# A minibinder for a (2Fe-2S) ferredoxin domain

The target is a (2Fe-2S) ferredoxin domain-containing protein from Acidobacteriota, possibly just one domain of it.

Target sequence: MSKLRKLSAHVLVCNHITCLRRGGKASAKTLKRALKDRDLSAQVLVTKVKCLDQCGRGPVMVVYPDGVWYGGVDEETARAIVREHLEEGHAVEKRVLHDMRDGEKK

Starting binder: SLNVSAFERMEIRRLLYKVSQLLSDPGEKERLRVVQKAVFKGDDIAPDDRAAVKSILRRAAQHKLKSPADRAMAYYIIRLL

Folding the sequences together gives this model.
Amino acid sequence: MSKLRKLSAHVLVCNHITCLRRGGKASAKTLKRALKDRDLSAQVLVTKVKCLDQCGRGPVMVVYPDGVWYGGVDEETARAIVREHLEEGHAVEKRVLHDMRDGEKK
Amino acid sequence: SLNVSAFERMEIRRLLYKVSQLLSDPGEKERLRVVQKAVFKGDDIAPDDRAAVKSILRRAAQHKLKSPADRAMAYYIIRLL
Repeated sequence: MSKLRKLSAHVLVCNHITCLRRGGKASAKTLKRALKDRDLSAQVLVTKVKCLDQCGRGPVMVVYPDGVWYGGVDEETARAIVREHLEEGHAVEKRVLHDMRDGEKK
Repeated sequence: SLNVSAFERMEIRRLLYKVSQLLSDPGEKERLRVVQKAVFKGDDIAPDDRAAVKSILRRAAQHKLKSPADRAMAYYIIRLL
């Protein structure tokens, strides 16, 4: 079965210089390490993108299909996204910038 | 394993988490956690876990879930299991 058919999530990682200066490279590496350690690499594609237009709040990551946008993603947060969001099914609320599923009820 | 789309798996897991937050029993919460992971990975779900989660979801739909959409999703998941 192709990797696309196994996917349950797609994580977009902001690779803009602003996010990288805030430690985004380490956070992305930790995210991928955590996926491997928890045997989730087949279900999760991680894609680096040039900019997610939120770099003032970086490092930024977005999880689809959920549509949950994260800011301030340091290595601890990256590990929490894998464990809590991807494995256990609930967002890391303290770092959520926006949840596209909830509309405007903040 | 459930033969559903990634979007549907995300929706199923969202409902399972919502139900888990309404429970007080750690054993039932753990059953839901195990099924959460199996749904995400596309793994088979053990018959005992299927049965336990069906029972949990029926009670939640009858007594704890107030939203018609949430109740409908609960019944849909029961049919999938």

All structures and binding outcomes here are computed predictions, not measurements.

## The binder's first two helices

Problem: What do Arg14Glu in helix 1 and Lys41Arg in helix 2 do together?

Solution: They come out far behind the starting design in the prediction. Glu14 forms a salt bridge with target Arg101, but gives up the one to Asp102 and sits near the like-charged Asp66. Arg41 keeps lysine's contacts with target Asp39, Leu40 and Gln43, while binder Lys37 loses its bridge to Glu87. Neither swap can be blamed alone.

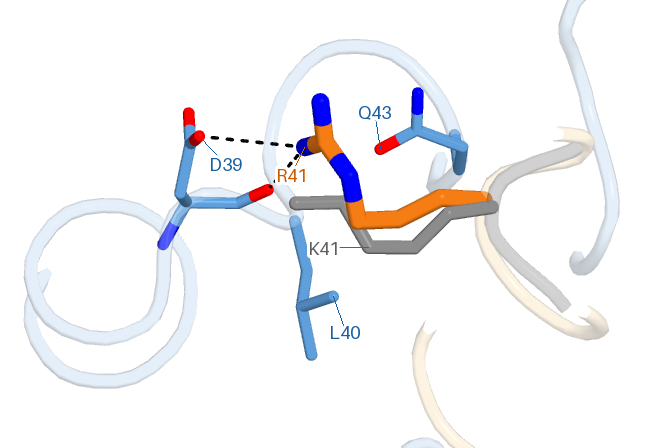
Lys41Arg beside target Asp39, Leu40 and Gln43, with the old side chain gray, the new one orange and target residues blue. Dashes in these pictures mark polar contacts in a single prediction; the discussion ignores those that don't recur across predictions.

Problem: How do Arg9Gln and Met10Asp fare in helix 1?

Solution: They are expected to hurt badly, and the binder finds no reliable placement. Originally Arg9 hydrogen-bonds to target Leu7 and Ser8, and Met10 rests against Pro65, Asp66 and Arg101. An aspartate beside Asp66 may be repelled.

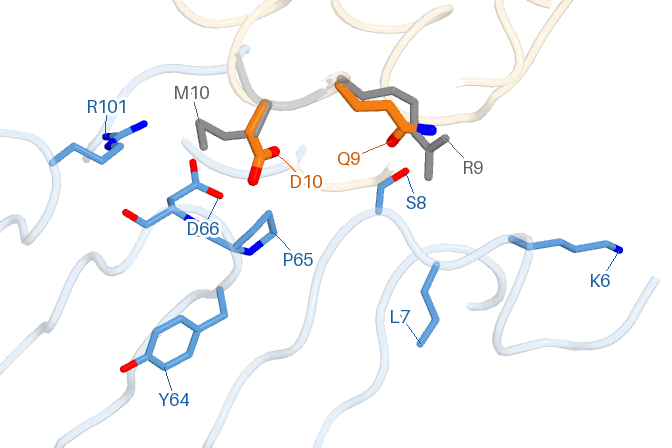
Arg9Gln and Met10Asp, overlaid on the earlier pose, near target Leu7, Ser8, Pro65 and Asp66.

Problem: What about Arg13Glu, also in helix 1?

Solution: The prediction puts it far behind, with no dependable binding position. Arg13 hydrogen-bonds to the backbone of target Leu86 and Glu87. Glutamate cannot donate such bonds, and its charge probably suits this acidic stretch poorly.

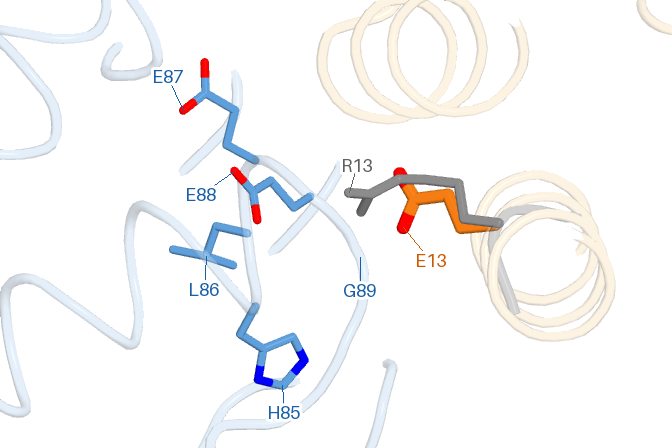
Arg13Glu, overlaid on the earlier pose, near target Leu86, Glu87 and Glu88.

Problem: What follows from Ala6Val in helix 1 with Lys41Gly in helix 2?

Solution: This step is expected to hurt greatly. Val6 leans on target Pro65 instead of Ser8. Glycine forfeits lysine's salt bridge to target Asp39 and its packing on Leu40, and may loosen the helix. Binder Arg33 and Gln36 gain contact with Glu88, apparently too little to compensate.

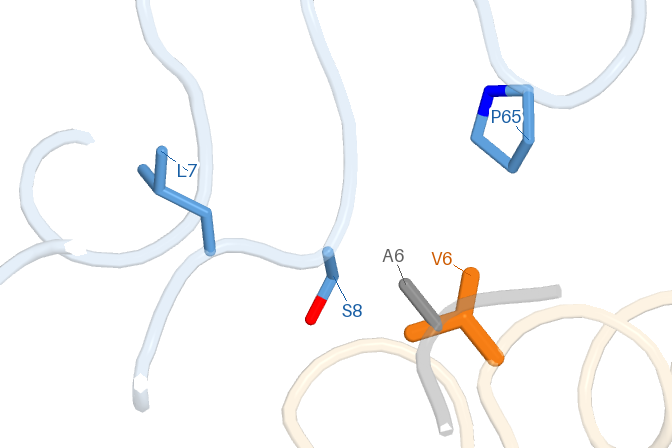
Ala6Val near target Leu7, Ser8 and Pro65.

Problem: What does Met10Leu do by itself?

Solution: It falls far behind in the prediction, and the docking becomes uncertain. Both residues are hydrophobic, so the site along target Pro65, Asp66 and Arg101 may need methionine's slender, flexible shape too.

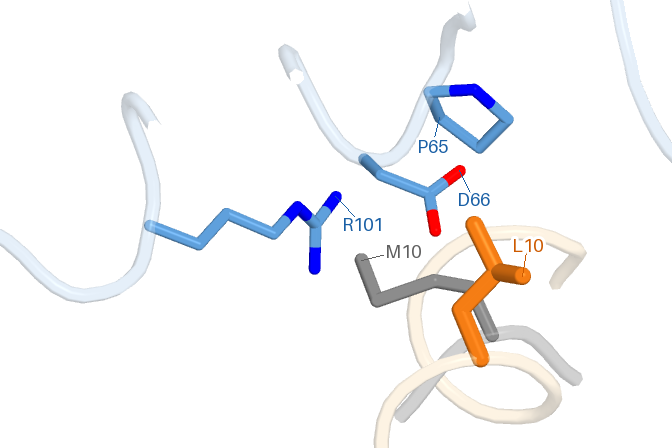
Met10Leu near target Pro65, Asp66 and Arg101.

Problem: And Arg9Tyr in helix 1 with Gln36Met in helix 2?

Solution: The pair is expected to hurt severely, with no convincing complex. Tyrosine may not reproduce Arg9's hydrogen bonds to target Leu7 and Ser8. Gln36 only grazes Glu88 and Gly89, but its share of the loss is unknown.

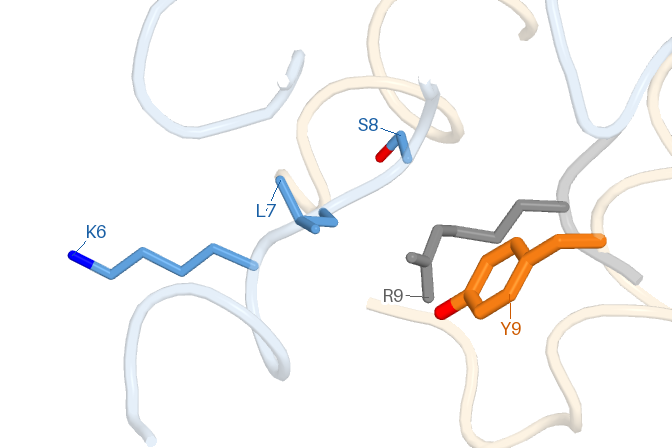
Arg9Tyr near target Lys6, Leu7 and Ser8.

## The end of helix 2 and beyond

Problem: What happens with Gly42Arg, in the loop after helix 2?

Solution: It comes out ahead in the prediction and becomes the best design so far. Glycine has no lasting contact, whereas Arg42 lies against target Lys6 and hydrogen-bonds to the backbone of Lys6 and Leu7. Binder Arg9 loses its bonds to Leu7 and Ser8, so the new arginine seems to take over this loop.

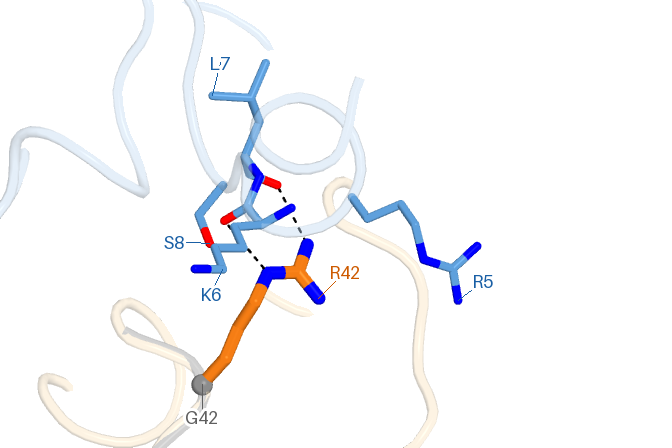
Gly42Arg beside target Arg5, Lys6, Leu7 and Ser8.

Problem: With Arg42 in place, how do Lys41Arg and, in helix 3, Ser55Arg fare?

Solution: They are expected to help, and both are carried forward. Arg41 trades lysine's salt bridge with target Asp39 for one with Glu87, and hydrogen-bonds to the backbone of Arg38 and Asp39. Binder Arg33 also bridges to Glu88, and Gln36 bonds to Glu87's backbone. Position 55 has no steady target contact before or after.

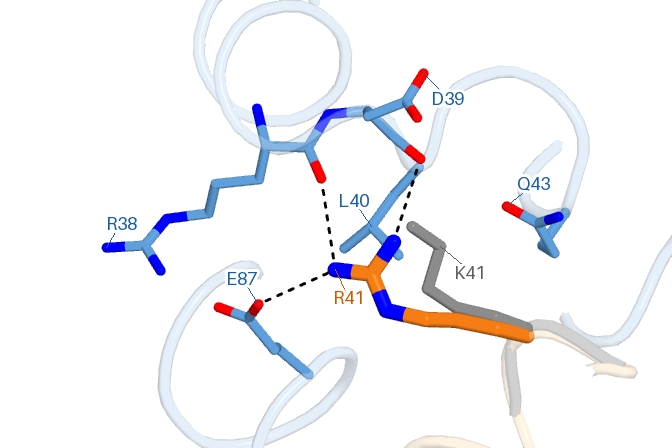
Lys41Arg among target Arg38, Asp39, Leu40, Gln43 and Glu87.

Problem: What if Arg41Lys reverses just one of those swaps?

Solution: It comes out behind in the prediction, so Arg41 stays. Lysine returns to target Asp39, and the new contacts with Arg38, Glu87 and Glu88 disappear. This isolates a contribution from Arg41, whose broad guanidinium group can probably hold more partners at once.

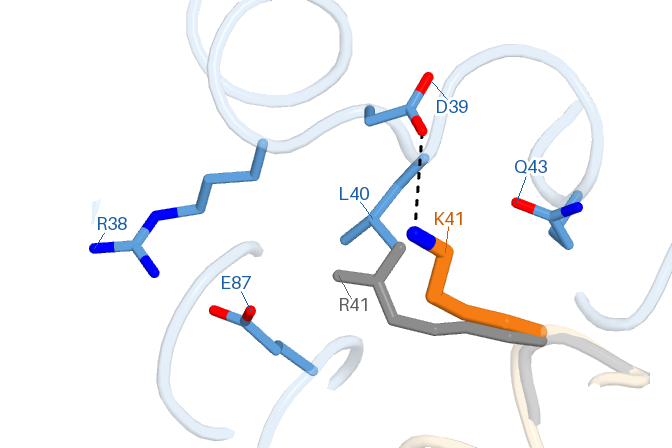
Arg41Lys among target Arg38, Asp39, Leu40, Gln43 and Glu87.

## Along both helices

Problem: What do Tyr17His in helix 1 and Gln36Arg in helix 2 change?

Solution: They come out about level in the prediction and are not kept. Histidine's ring rests on target His90 as tyrosine's does. Arg36 retains glutamine's backbone bond to target Glu88, but loses the one to Glu87 and forms no salt bridge.

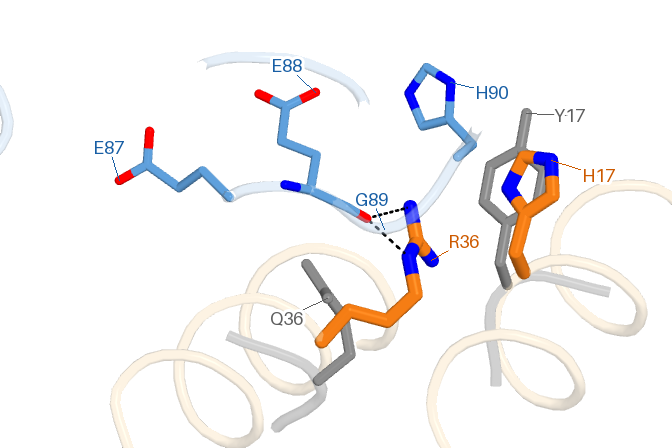
Tyr17His and Gln36Arg near target Glu87, Glu88, Gly89 and His90.

Problem: How about Phe7Gln in helix 1 with Arg42Lys in the loop?

Solution: Together they are expected to hurt considerably. Gln7 loses phenylalanine's faint touch on target Pro65. Lys42 bonds to the backbone of target Arg5 and Leu7, but lacks arginine's hold on Lys6 and Ser8. Either loss could matter.

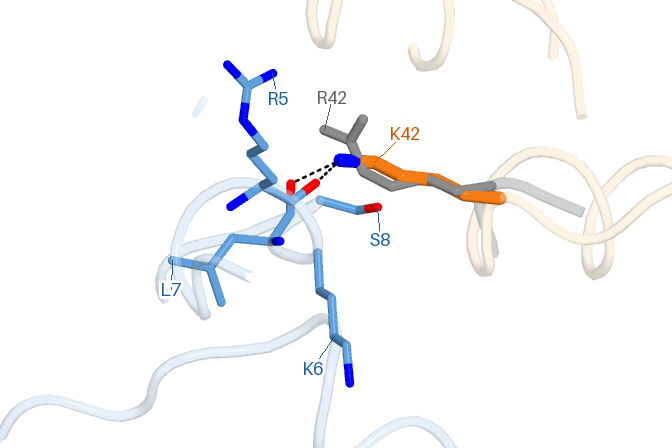
Arg42Lys beside target Arg5, Lys6, Leu7 and Ser8.

Problem: What is the effect of Ala6Leu, early in helix 1?

Solution: It lands far behind the best design so far in the prediction. Leucine presses on target Ser8 and Pro65, which alanine only brushes, yet binder Arg33 and Gln36 lose contacts around Glu87 and Glu88. Extra bulk here, as perhaps with valine, may nudge the whole binder aside.

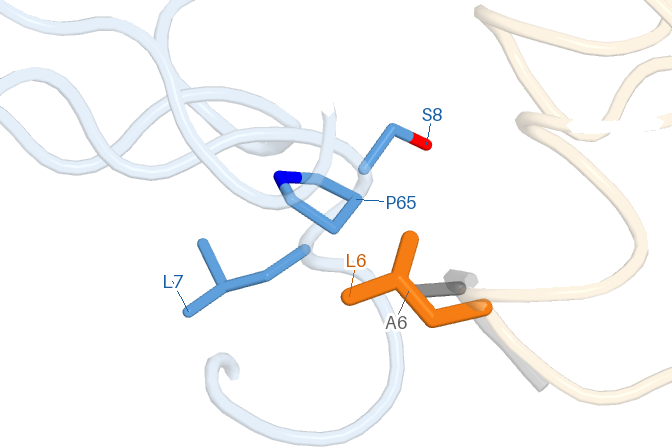
Ala6Leu near target Leu7, Ser8 and Pro65.

Problem: What comes of Arg9Met in helix 1 and Lys37Pro in helix 2?

Solution: They are expected to hurt badly, leaving the binder's position unresolved. Arg9 now only skims target Ser8, while Lys37 forms a salt bridge with Glu87. Proline removes that charge and probably distorts the helix, though the swaps are not separated.

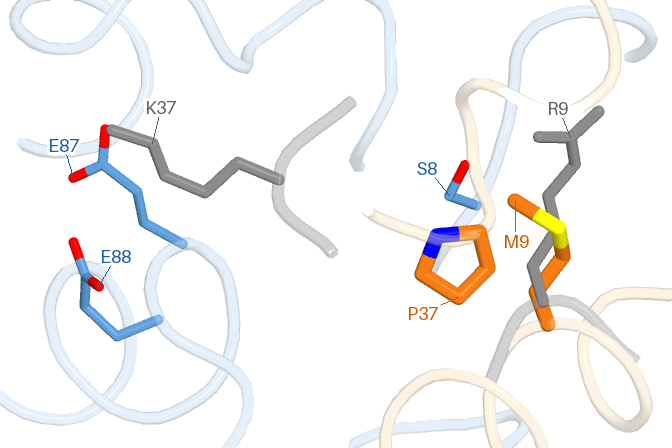
Arg9Met and Lys37Pro, overlaid on the earlier pose, near target Ser8, Glu87 and Glu88.

Problem: How does helix 1 respond to Arg9His with Arg13Lys?

Solution: The variant trails far behind in the prediction, without a trustworthy docking. Lysine keeps Arg13's charge but may fail to span the backbone of target Leu86 and Glu87. His9 could also contribute, although Arg9's slight contact with Ser8 does not show how.

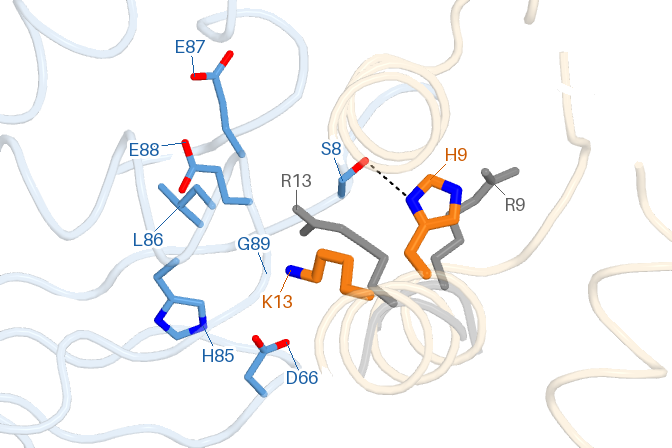
Arg9His and Arg13Lys near target Ser8, Leu86 and Glu87.

## Helix 2 and the target's acidic residues

Problem: What do the neighboring swaps Gln36Asn and Lys37Arg do?

Solution: They come out ahead in the prediction, giving a new best design so far. The shorter Asn36 gives up backbone bonds to target Glu87 and Glu88. Arg37 lies against both glutamates and moves the salt bridge from Glu87 to Glu88. That may spread the binder's charges better, since Arg41 already pairs with Glu87, but the credit cannot be divided.

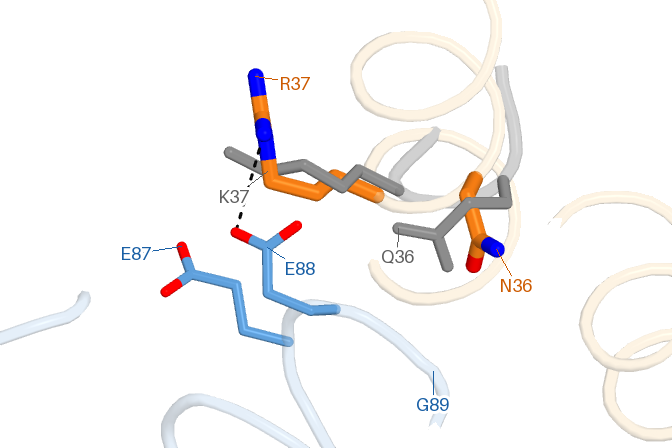
Gln36Asn and Lys37Arg near target Glu87, Glu88 and Gly89.

Problem: What does Arg41Gln do in this setting?

Solution: It is expected to hurt. Glutamine hydrogen-bonds to target Asp39 and Gln43 but cannot form a salt bridge with Glu87. Binder Arg37 shifts to Glu87, and both bridges to Glu88 vanish. As with lysine, losing Arg41 seems to unsettle the surrounding network.

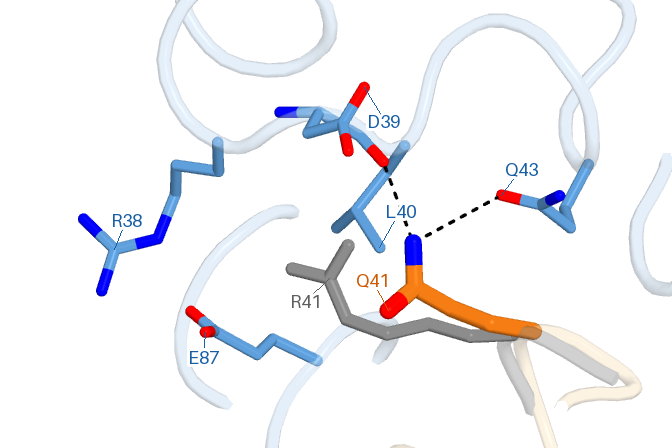
Arg41Gln among target Arg38, Asp39, Leu40, Gln43 and Glu87.

## The aromatic contacts and the middle of helix 1

Problem: How do Tyr17Leu in helix 1 and Phe40Tyr in helix 2 fare?

Solution: The prediction places them far behind, with no clear binding arrangement. Phe40 nestles among target Ser8, Ala9, Leu40, Val44 and Leu86, a mostly nonpolar pocket where a hydroxyl may fit poorly. Leu17 also removes the ring that meets target His90, so either swap could be responsible.

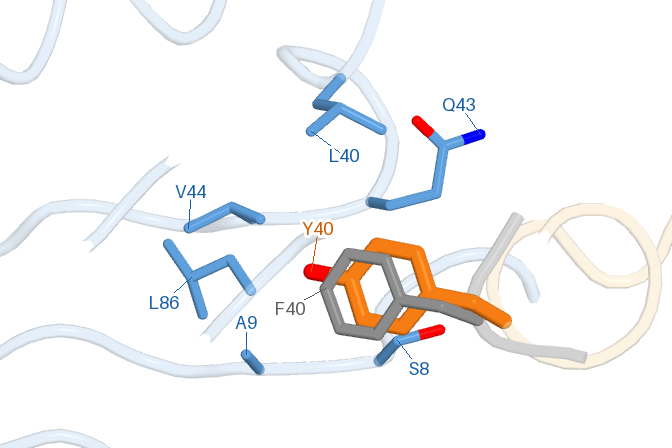
Phe40Tyr among target Ser8, Ala9, Leu40, Val44 and Leu86.

Problem: What about Met10Arg with Arg13Val?

Solution: This step is expected to hurt greatly. Arg10 leaves target Arg101, bridges to Asp66 and bonds to the backbone of His85 and Leu86. Val13, however, loses arginine's backbone bonds to Leu86 and Glu87, and both salt bridges to Glu88 go. The new contacts apparently cannot replace the old.

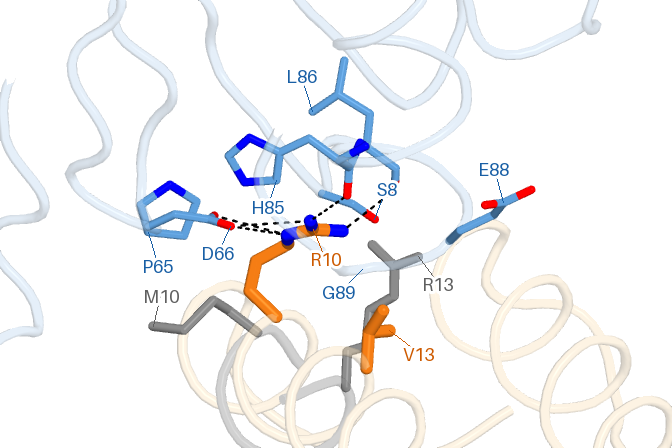
Met10Arg and Arg13Val near target Asp66, His85, Leu86 and Glu88.

## What this target wants

The best design overall carries Gln36Asn, Lys37Arg, Lys41Arg, Gly42Arg and Ser55Arg. It comes out far ahead of the start in the prediction, with a confidently modelled interface.

Final binder: SLNVSAFERMEIRRLLYKVSQLLSDPGEKERLRVVNRAVFRRDDIAPDDRAAVKRILRRAAQHKLKSPADRAMAYYIIRLL

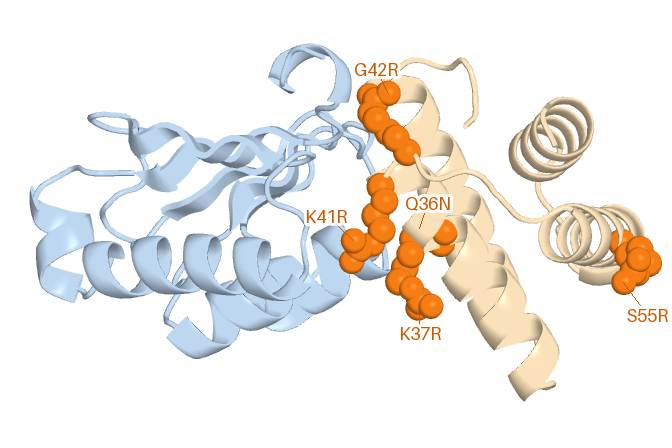
The final complex, with the target pale blue, the binder pale orange and side chains that differ from the start as orange spheres.

The predictions favor a hydrophobic anchor, binder Phe40, in the pocket around target Ala9, Leu40, Val44 and Leu86, with arginines around it. Binder Arg42 holds the target's Lys6 to Ser8 loop, Arg41 links the backbone of Arg38 and Asp39 to Glu87, and Arg13 bonds to the backbone of Leu86 and Glu87. Single swaps support all three. Binder Arg33 and Arg37 pair with target Glu88.

On helix 1, the predictions favor a small residue at 6, methionine at 10 against target Asp66 and Arg101, and probably a ring at 17 against His90. They disfavor bulk at 6, leucine at 10, an acid at 13, and lysine or glutamine at 41. Proline in helix 2, tyrosine at 40 and replacements of Arg9 or Arg14 also look risky, though each is seen only alongside another swap.